A nanobody against the plasmid stabilization protein ParE

A lone tryptophan sits on a strand near the N-terminus of the target, the plasmid stabilization system protein ParE from Flavobacteriaceae. That strand and the neighbouring helices form the site addressed here by a 126-residue nanobody. Every structure and outcome described is computed, and none is measured.

The target sequence is MGKKIIWSPSSLRQLEIIHQDILQLSKSLKIADGFIDDIIKSTDILISQPDIYTLDDNKIKNDGSYRSYEIRTYQISYRILTHTIRIIRVRYSGKEPRQH

The starting nanobody is QVQLVESGGGLVQPGGSLRLSCAASGFTFSKYSMNWVRQPPGKGLEWVSGIFTNPNVVTYADSVEGRFTIIRDNDKKMVYLQMTSLKTEDTAVYYCAKDKNPGFVRGEKLGALDSEGQGTQVTVSS

This is the structural model for those sequences.
Amino acid sequence: MGKKIIWSPSSLRQLEIIHQDILQLSKSLKIADGFIDDIIKSTDILISQPDIYTLDDNKIKNDGSYRSYEIRTYQISYRILTHTIRIIRVRYSGKEPRQH
Amino acid sequence: QVQLVESGGGLVQPGGSLRLSCAASGFTFSKYSMNWVRQPPGKGLEWVSGIFTNPNVVTYADSVEGRFTIIRDNDKKMVYLQMTSLKTEDTAVYYCAKDKNPGFVRGEKLGALDSEGQGTQVTVSS
Repeated sequence: MGKKIIWSPSSLRQLEIIHQDILQLSKSLKIADGFIDDIIKSTDILISQPDIYTLDDNKIKNDGSYRSYEIRTYQISYRILTHTIRIIRVRYSGKEPRQH
Repeated sequence: QVQLVESGGGLVQPGGSLRLSCAASGFTFSKYSMNWVRQPPGKGLEWVSGIFTNPNVVTYADSVEGRFTIIRDNDKKMVYLQMTSLKTEDTAVYYCAKDKNPGFVRGEKLGALDSEGQGTQVTVSS
């Protein structure tokens, strides 16, 4: 039995901003809804494989519980806890999601 | 026709527990995120918690996180809110709400939610 995924209210607000940005760029609610759905569904693997992605190098004093990955040019940062996975941040990462 | 029927409210002392239920019909339940919202006495609606189409993916308002648990049963078309460590500030009419858009949880954006039920009263009083 896997962990639960918890989205913080701030991460939901970030999804809303992303949705509005994509809607403005694409002029299509279908495209914007699809992007948000892809981001949300990308977290499903974390339920069974919470440590599949690398440690978040940008997290100061990372005790090994903070990880991140990229999907559709958005960086997803999350924290692994005993019974849950918290989605901390979703933000546009540009075309260079990480430095050398 | 979308129907949402809330139940399980009651009078409870601070620190007590209640489990709210919401029976849903009239739409493809498993394709929509579901939410609980509440209306405290003399105040407007306030978002409480949401659950995505994947039952393991949830979200909570800061004021209830750690105390409330949202659960869905797609086979029975039910949403539950297990409430513990109740406070007087939790006194409200609680409503079950469907997100207007499939697969999306907007949280605090109440205008994106459809609430159709009569609600269920929760009163936390010593």

Numbering is sequential along each chain and follows no antibody scheme. Initially, binder Val58 and Thr59 hydrogen-bond to the backbone of target Trp7, and Phe52, in the binder's CDR2 loop, rests on target Ile40. In CDR3, Phe104 lies against the target's helices. Binder Glu65, Arg106 and Glu108 form salt bridges with target Arg86, Glu16 and Arg13, respectively.

All told, the V57P and E108L mutant is predicted to bind far more weakly than the start. Binder Val57 had touched target Trp7 and Glu108 had paired with target Arg13, but the mutant cannot be placed reliably. Proline may distort the backbone beside the target strand, although neither mutation is isolated.

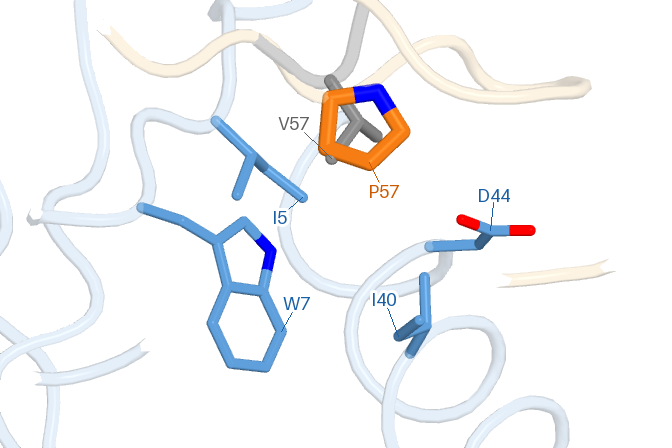
V57P near target Ile5, Trp7, Ile40 and Asp44, with the old side chain gray, the new one orange and target residues blue. Each close-up shows one of several predicted models, with close polar atoms joined by dashes; the text follows the consensus of the predictions, so the two can differ.

V105M is expected to make the nanobody a much poorer binder. Valine in CDR3 sits against target Leu12, which methionine only grazes, suggesting that a compact, branched side chain fits better.

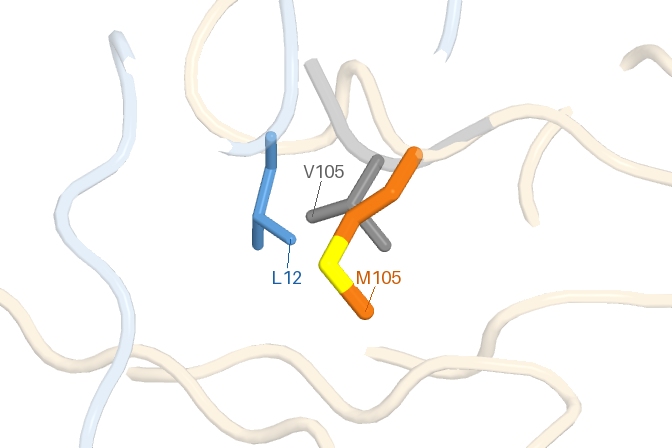
V105M beside target Leu12.

Relative to the starting design, T59L with G107A greatly weakens the predicted association. Binder Thr59 had bonded to the backbone of target Trp7 and touched Leu12, while binder Gly107 had no lasting contact. No dependable arrangement emerges, perhaps because leucine lacks the hydroxyl or alanine restricts the loop.

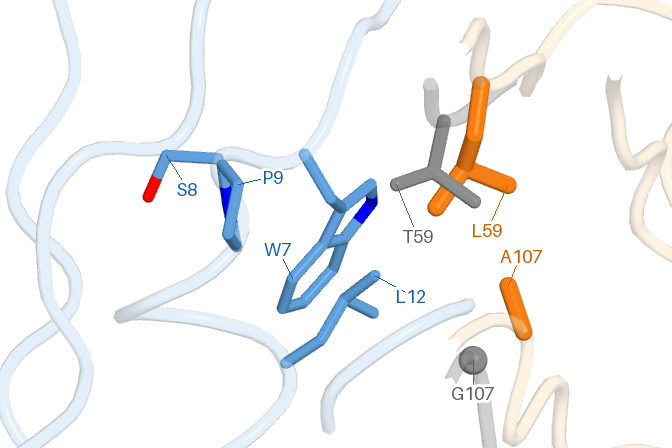
T59L and G107A with target Trp7, Ser8, Pro9 and Leu12.

The V57T form grips the target more tightly in the model. The side chain shifts from target Trp7 to Ile5, binder Lys109 gains a salt bridge to target Glu16, and binder Tyr60 leaves target Ile6. Threonine keeps valine's branching while adding polarity, which may suit a strand edge. This becomes the best design so far.

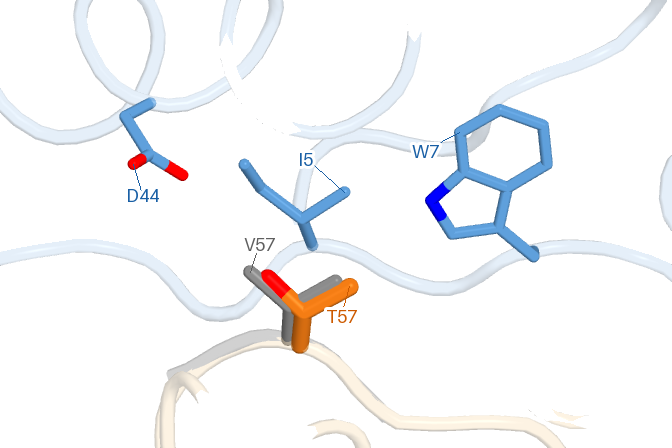
V57T among target Ile5, Trp7 and Asp44.

On that background, the N54E and E108R mutant is predicted to bind far more weakly. In CDR2, Glu54 loses asparagine's hydrogen bond to target Asp44. Binder Arg108 reaches target Pro9, Leu12 and Glu16, but puts a positive charge beside Arg13, the former salt-bridge partner. Repulsion at either position could contribute.

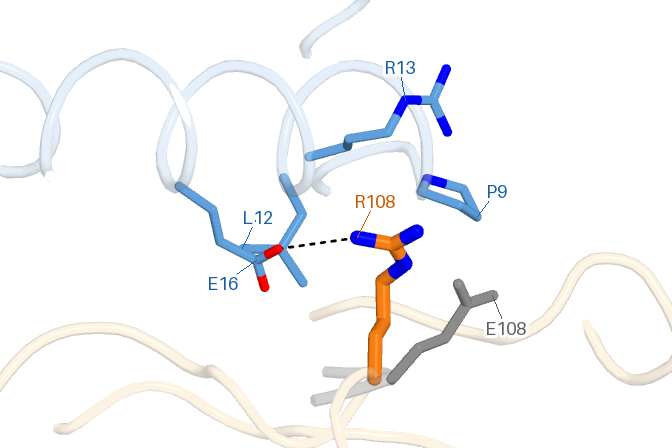
E108R with target Pro9, Leu12, Arg13 and Glu16.

Together, T59V and F104Y make predicted binding worse. Binder Val59 still touches target Trp7 and Leu12 but cannot form threonine's hydrogen bond. Binder Tyr104 bonds to target Glu16 and leaves His19, while framework Trp47 of the binder loses target Leu12. Either mutation could be responsible.

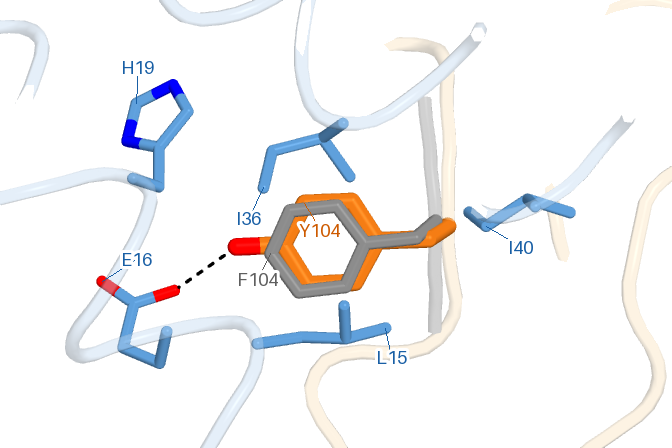
F104Y among target Leu15, Glu16, His19, Ile36 and Ile40.

Relative to the best design so far, N56D with F104L leaves the modelled association about the same. In CDR2, Asp56 keeps a backbone hydrogen bond to target Ile5 and trades contact with Ile47 for a salt bridge to Lys4. Binder Phe104 had covered target Leu15, Glu16, His19, Ile36 and Ile40, whereas leucine reaches only Ile36. Gain and loss may cancel, and the pair is not kept.

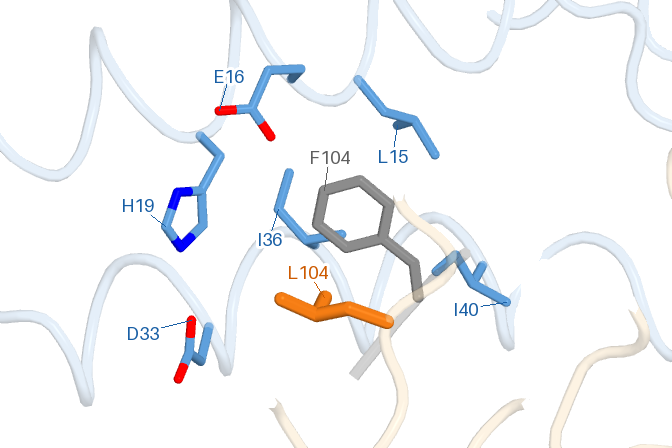
F104L with target Leu15, His19, Asp33, Ile36 and Ile40.

The form carrying F104L alone is expected to grip less tightly. Its contact again shrinks to target Ile36, suggesting that a broad aromatic ring spans these helices better than leucine. The comparison also implies that Asp56 offered some compensation in the preceding mutant.

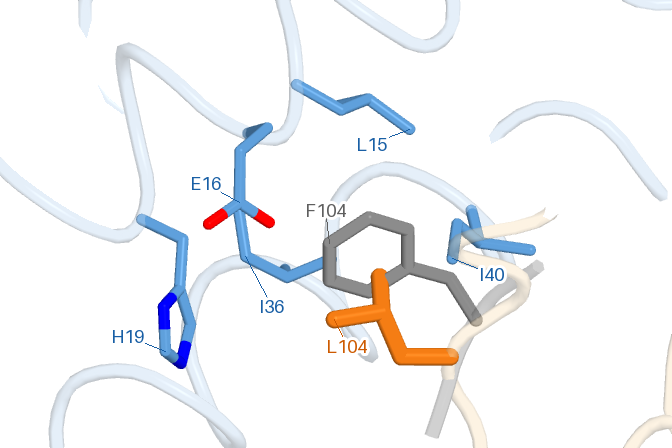
F104L among target Leu15, Glu16, His19, Ile36 and Ile40.

The F52W mutant is computed to bind more weakly. Tryptophan touches target Trp7, Leu12 and Ile40 just as phenylalanine does, and the binder even gains contacts elsewhere, so the contacts do not explain the decline.

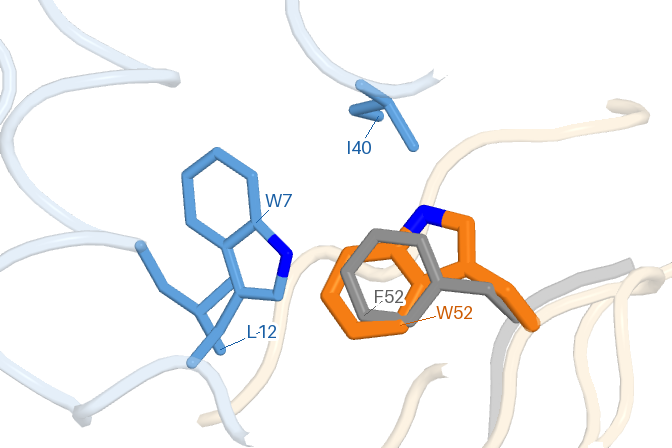
F52W against target Trp7, Leu12 and Ile40.

Combining F52N and R106K makes predicted binding much worse, with no trustworthy placement on the target. Asparagine removes the ring that lay on target Trp7, Leu12 and Ile40, and lysine may not reproduce arginine's salt bridge to target Glu16. Their effects cannot be separated.

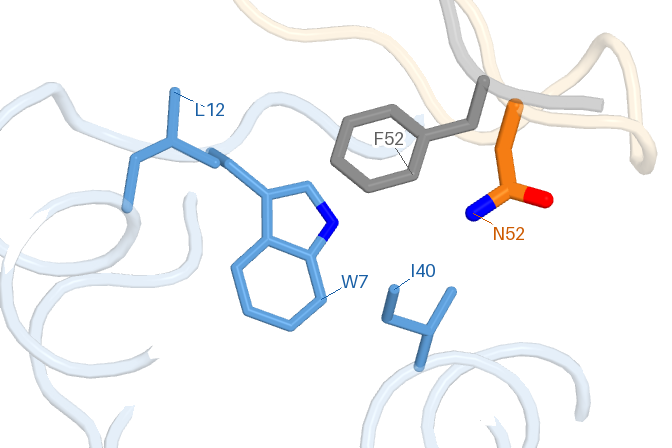
F52N near target Trp7, Leu12 and Ile40.

Against the best design so far, N56M greatly weakens the computed association. Methionine retains asparagine's backbone bond to target Ile5 and its contact with Ile47, and also touches Lys4. Nothing in these contacts accounts for so large a loss.

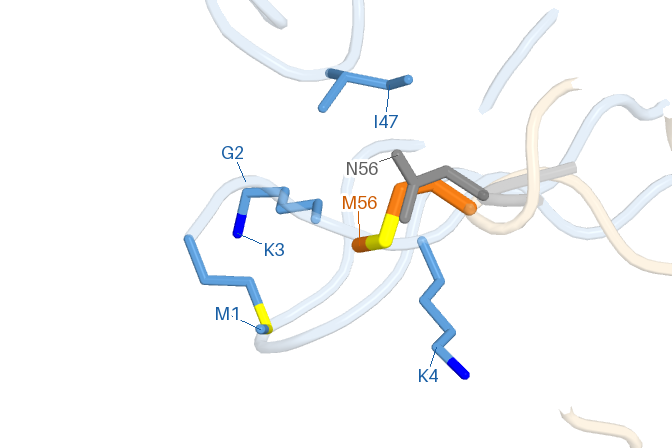
N56M near target Lys3, Lys4 and Ile47.

The N56I and F104P form is predicted to hold the target far less tightly. The earlier contacts, from binder Asn56 to target Ile5 and Ile47 and from binder Phe104 to the helices, give way to an uncertain placement. Proline removes the aromatic ring and constrains CDR3, a plausible cause, though isoleucine may share the blame.

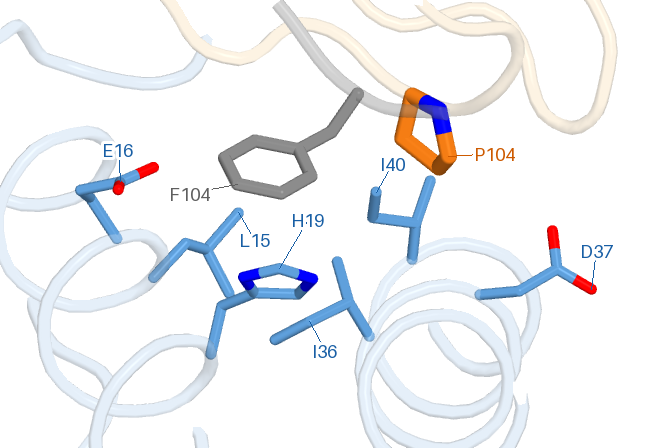
F104P near target Leu15, His19, Ile36, Asp37 and Ile40.

Overall, the N56D mutant binds about as well as the best design so far in the prediction. The backbone bond to target Ile5 survives, as it needs no particular side chain, but contact with Ile47 lapses and the Lys4 salt bridge does not appear this time. The mutation is not retained.

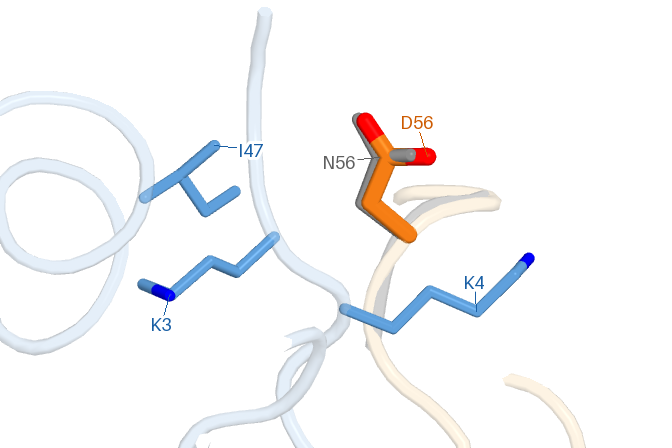
N56D near target Lys3, Lys4 and Ile47.

N56W with E108L makes the nanobody a better predicted binder. Binder Trp56 keeps the Ile5 backbone bond and Ile47 contact on the target, and both lies against and hydrogen-bonds to Asp44. Binder Leu108 exchanges the salt bridge with target Arg13 for nonpolar contact with Pro9 and Leu12. Binder Pro55, Val58 and Tyr60 gain contacts along the target strand, while binder Asn54 and Lys109 lose their polar links. Added packing may outweigh those losses, though neither mutation can be credited alone. Both are carried forward.

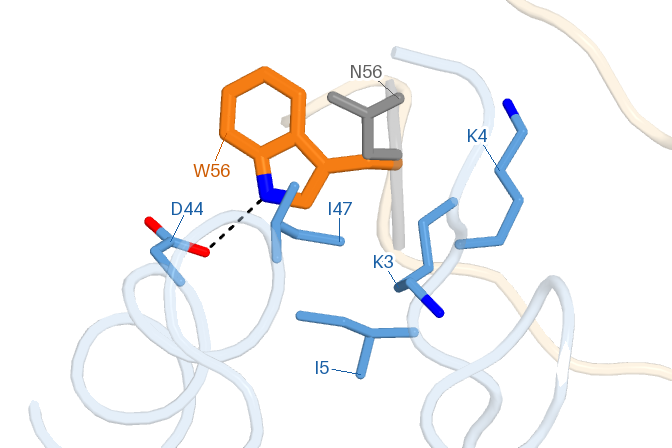
N56W among target Lys4, Ile5, Asp44 and Ile47.

Relative to this new design, T57M scarcely alters the predicted association. Methionine extends beyond target Ile5 to Ile40, Thr43 and Asp44, but neighbouring binder Trp56 loses its hold on that aspartate. The side chains may compete for the same surface, and Thr57 stays.

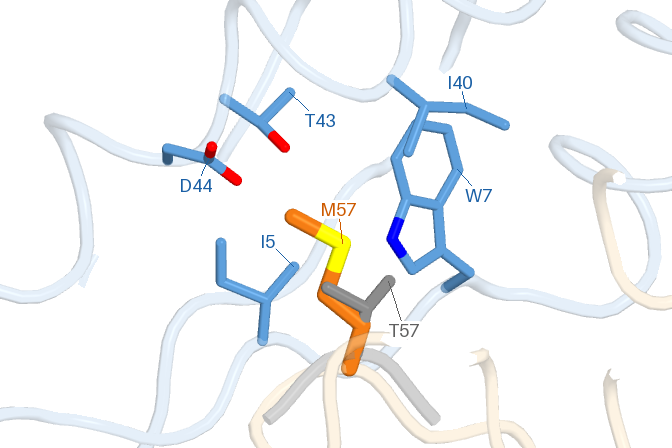
T57M with target Ile5, Ile40, Thr43 and Asp44.

The F52Y and N101R form is modelled to grip more tightly. Binder Tyr52 keeps target Ile40, leaves Trp7 and Leu12, and hydrogen-bonds to Asp37. In CDR3, where Asn101 had no stable partner, arginine lies against target Leu29 and pairs with Asp33. Binder Phe104 shifts from target Leu15 and Glu16 toward Asp33 and Asp37. A hydroxyl and a positive charge plausibly complement these acidic residues, and the mutations are kept as a pair.

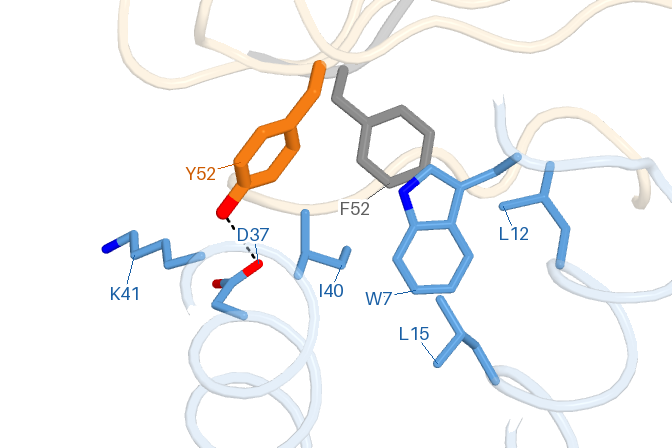
F52Y among target Trp7, Leu12, Asp37 and Ile40.

Taken as a whole, the N54R and K109N mutant is predicted to bind more weakly. Binder Asn54 had only brushed target Asp44, and arginine forms a salt bridge there but lies close to the positive Lys41. Binder position 109 stays marginal to target Glu16. Repulsion may offset the new bridge, although a cost from K109N cannot be excluded.

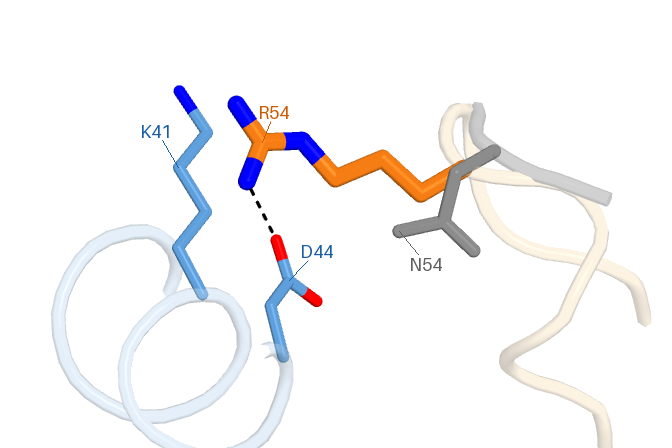
N54R beside target Lys41 and Asp44.

Y52H with R106K makes the expected binding far worse. Binder His52 still touches target Ile40 but loses the bond to Asp37. Binder Arg106, by now paired with target Asp33, becomes a lysine that only skims His19 and Asp33, and binder Phe104 also loses both aspartates. The acidic patch appears to be less well engaged, through either mutation or both.

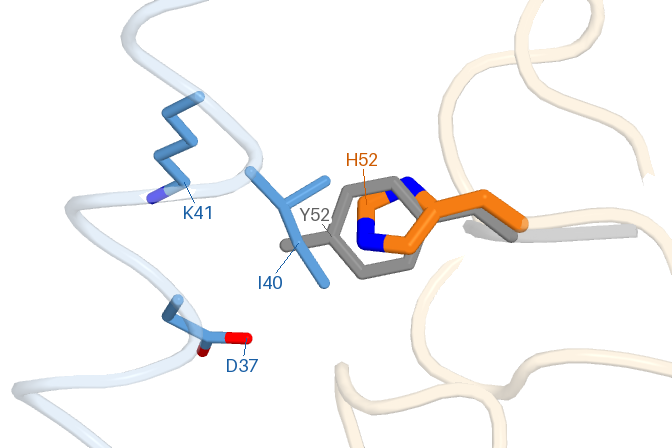
Y52H near target Asp37, Ile40 and Lys41.

The best design overall carries F52Y, N56W, V57T, N101R and E108L. It has a confidently modelled interface and is predicted to bind far better than the start.

Its sequence is QVQLVESGGGLVQPGGSLRLSCAASGFTFSKYSMNWVRQPPGKGLEWVSGIYTNPWTVTYADSVEGRFTIIRDNDKKMVYLQMTSLKTEDTAVYYCAKDKRPGFVRGLKLGALDSEGQGTQVTVSS

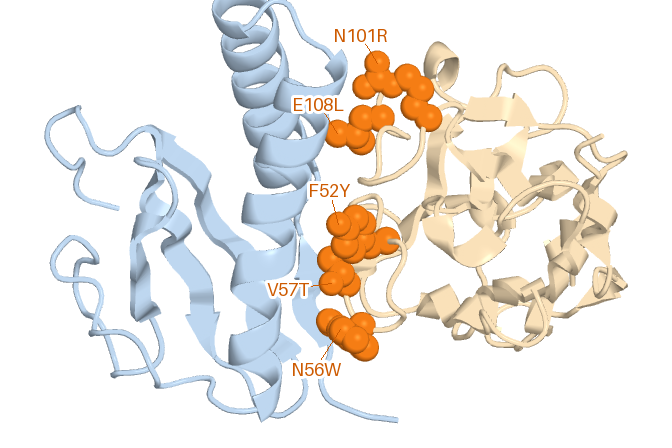
The final complex, with the target pale blue, the binder pale orange and side chains that differ from the start as orange spheres.

The predictions favor a binder that pairs its backbone with the target strand, through binder positions 56 and 58 against target Ile5 and Trp7. Threonine suits binder position 57, where methionine is also tolerated, and position 59, where it bonds to the target backbone. Tryptophan at 56, over target Asp44 and Ile47, is favored together with leucine at 108, over target Pro9 and Leu12. Against the helices, the preferred binder residues are an aromatic Phe104 and a compact Val105. Target Asp33 and Asp37 are best met by hydrogen-bond donors and positive charge, supplied by binder Tyr52, Arg101 and Arg106, while binder Glu65 keeps its salt bridge to target Arg86.

Among single mutations in the binder, the predictions disfavor tryptophan at 52, methionine at 56 or 105, and leucine at 104. With less certainty, because the evidence comes from paired mutations, they also argue against proline at 57 or 104, removing the hydroxyl at 59, small polar residues at 52, lysine at 106, and arginine placed beside target Arg13 or Lys41.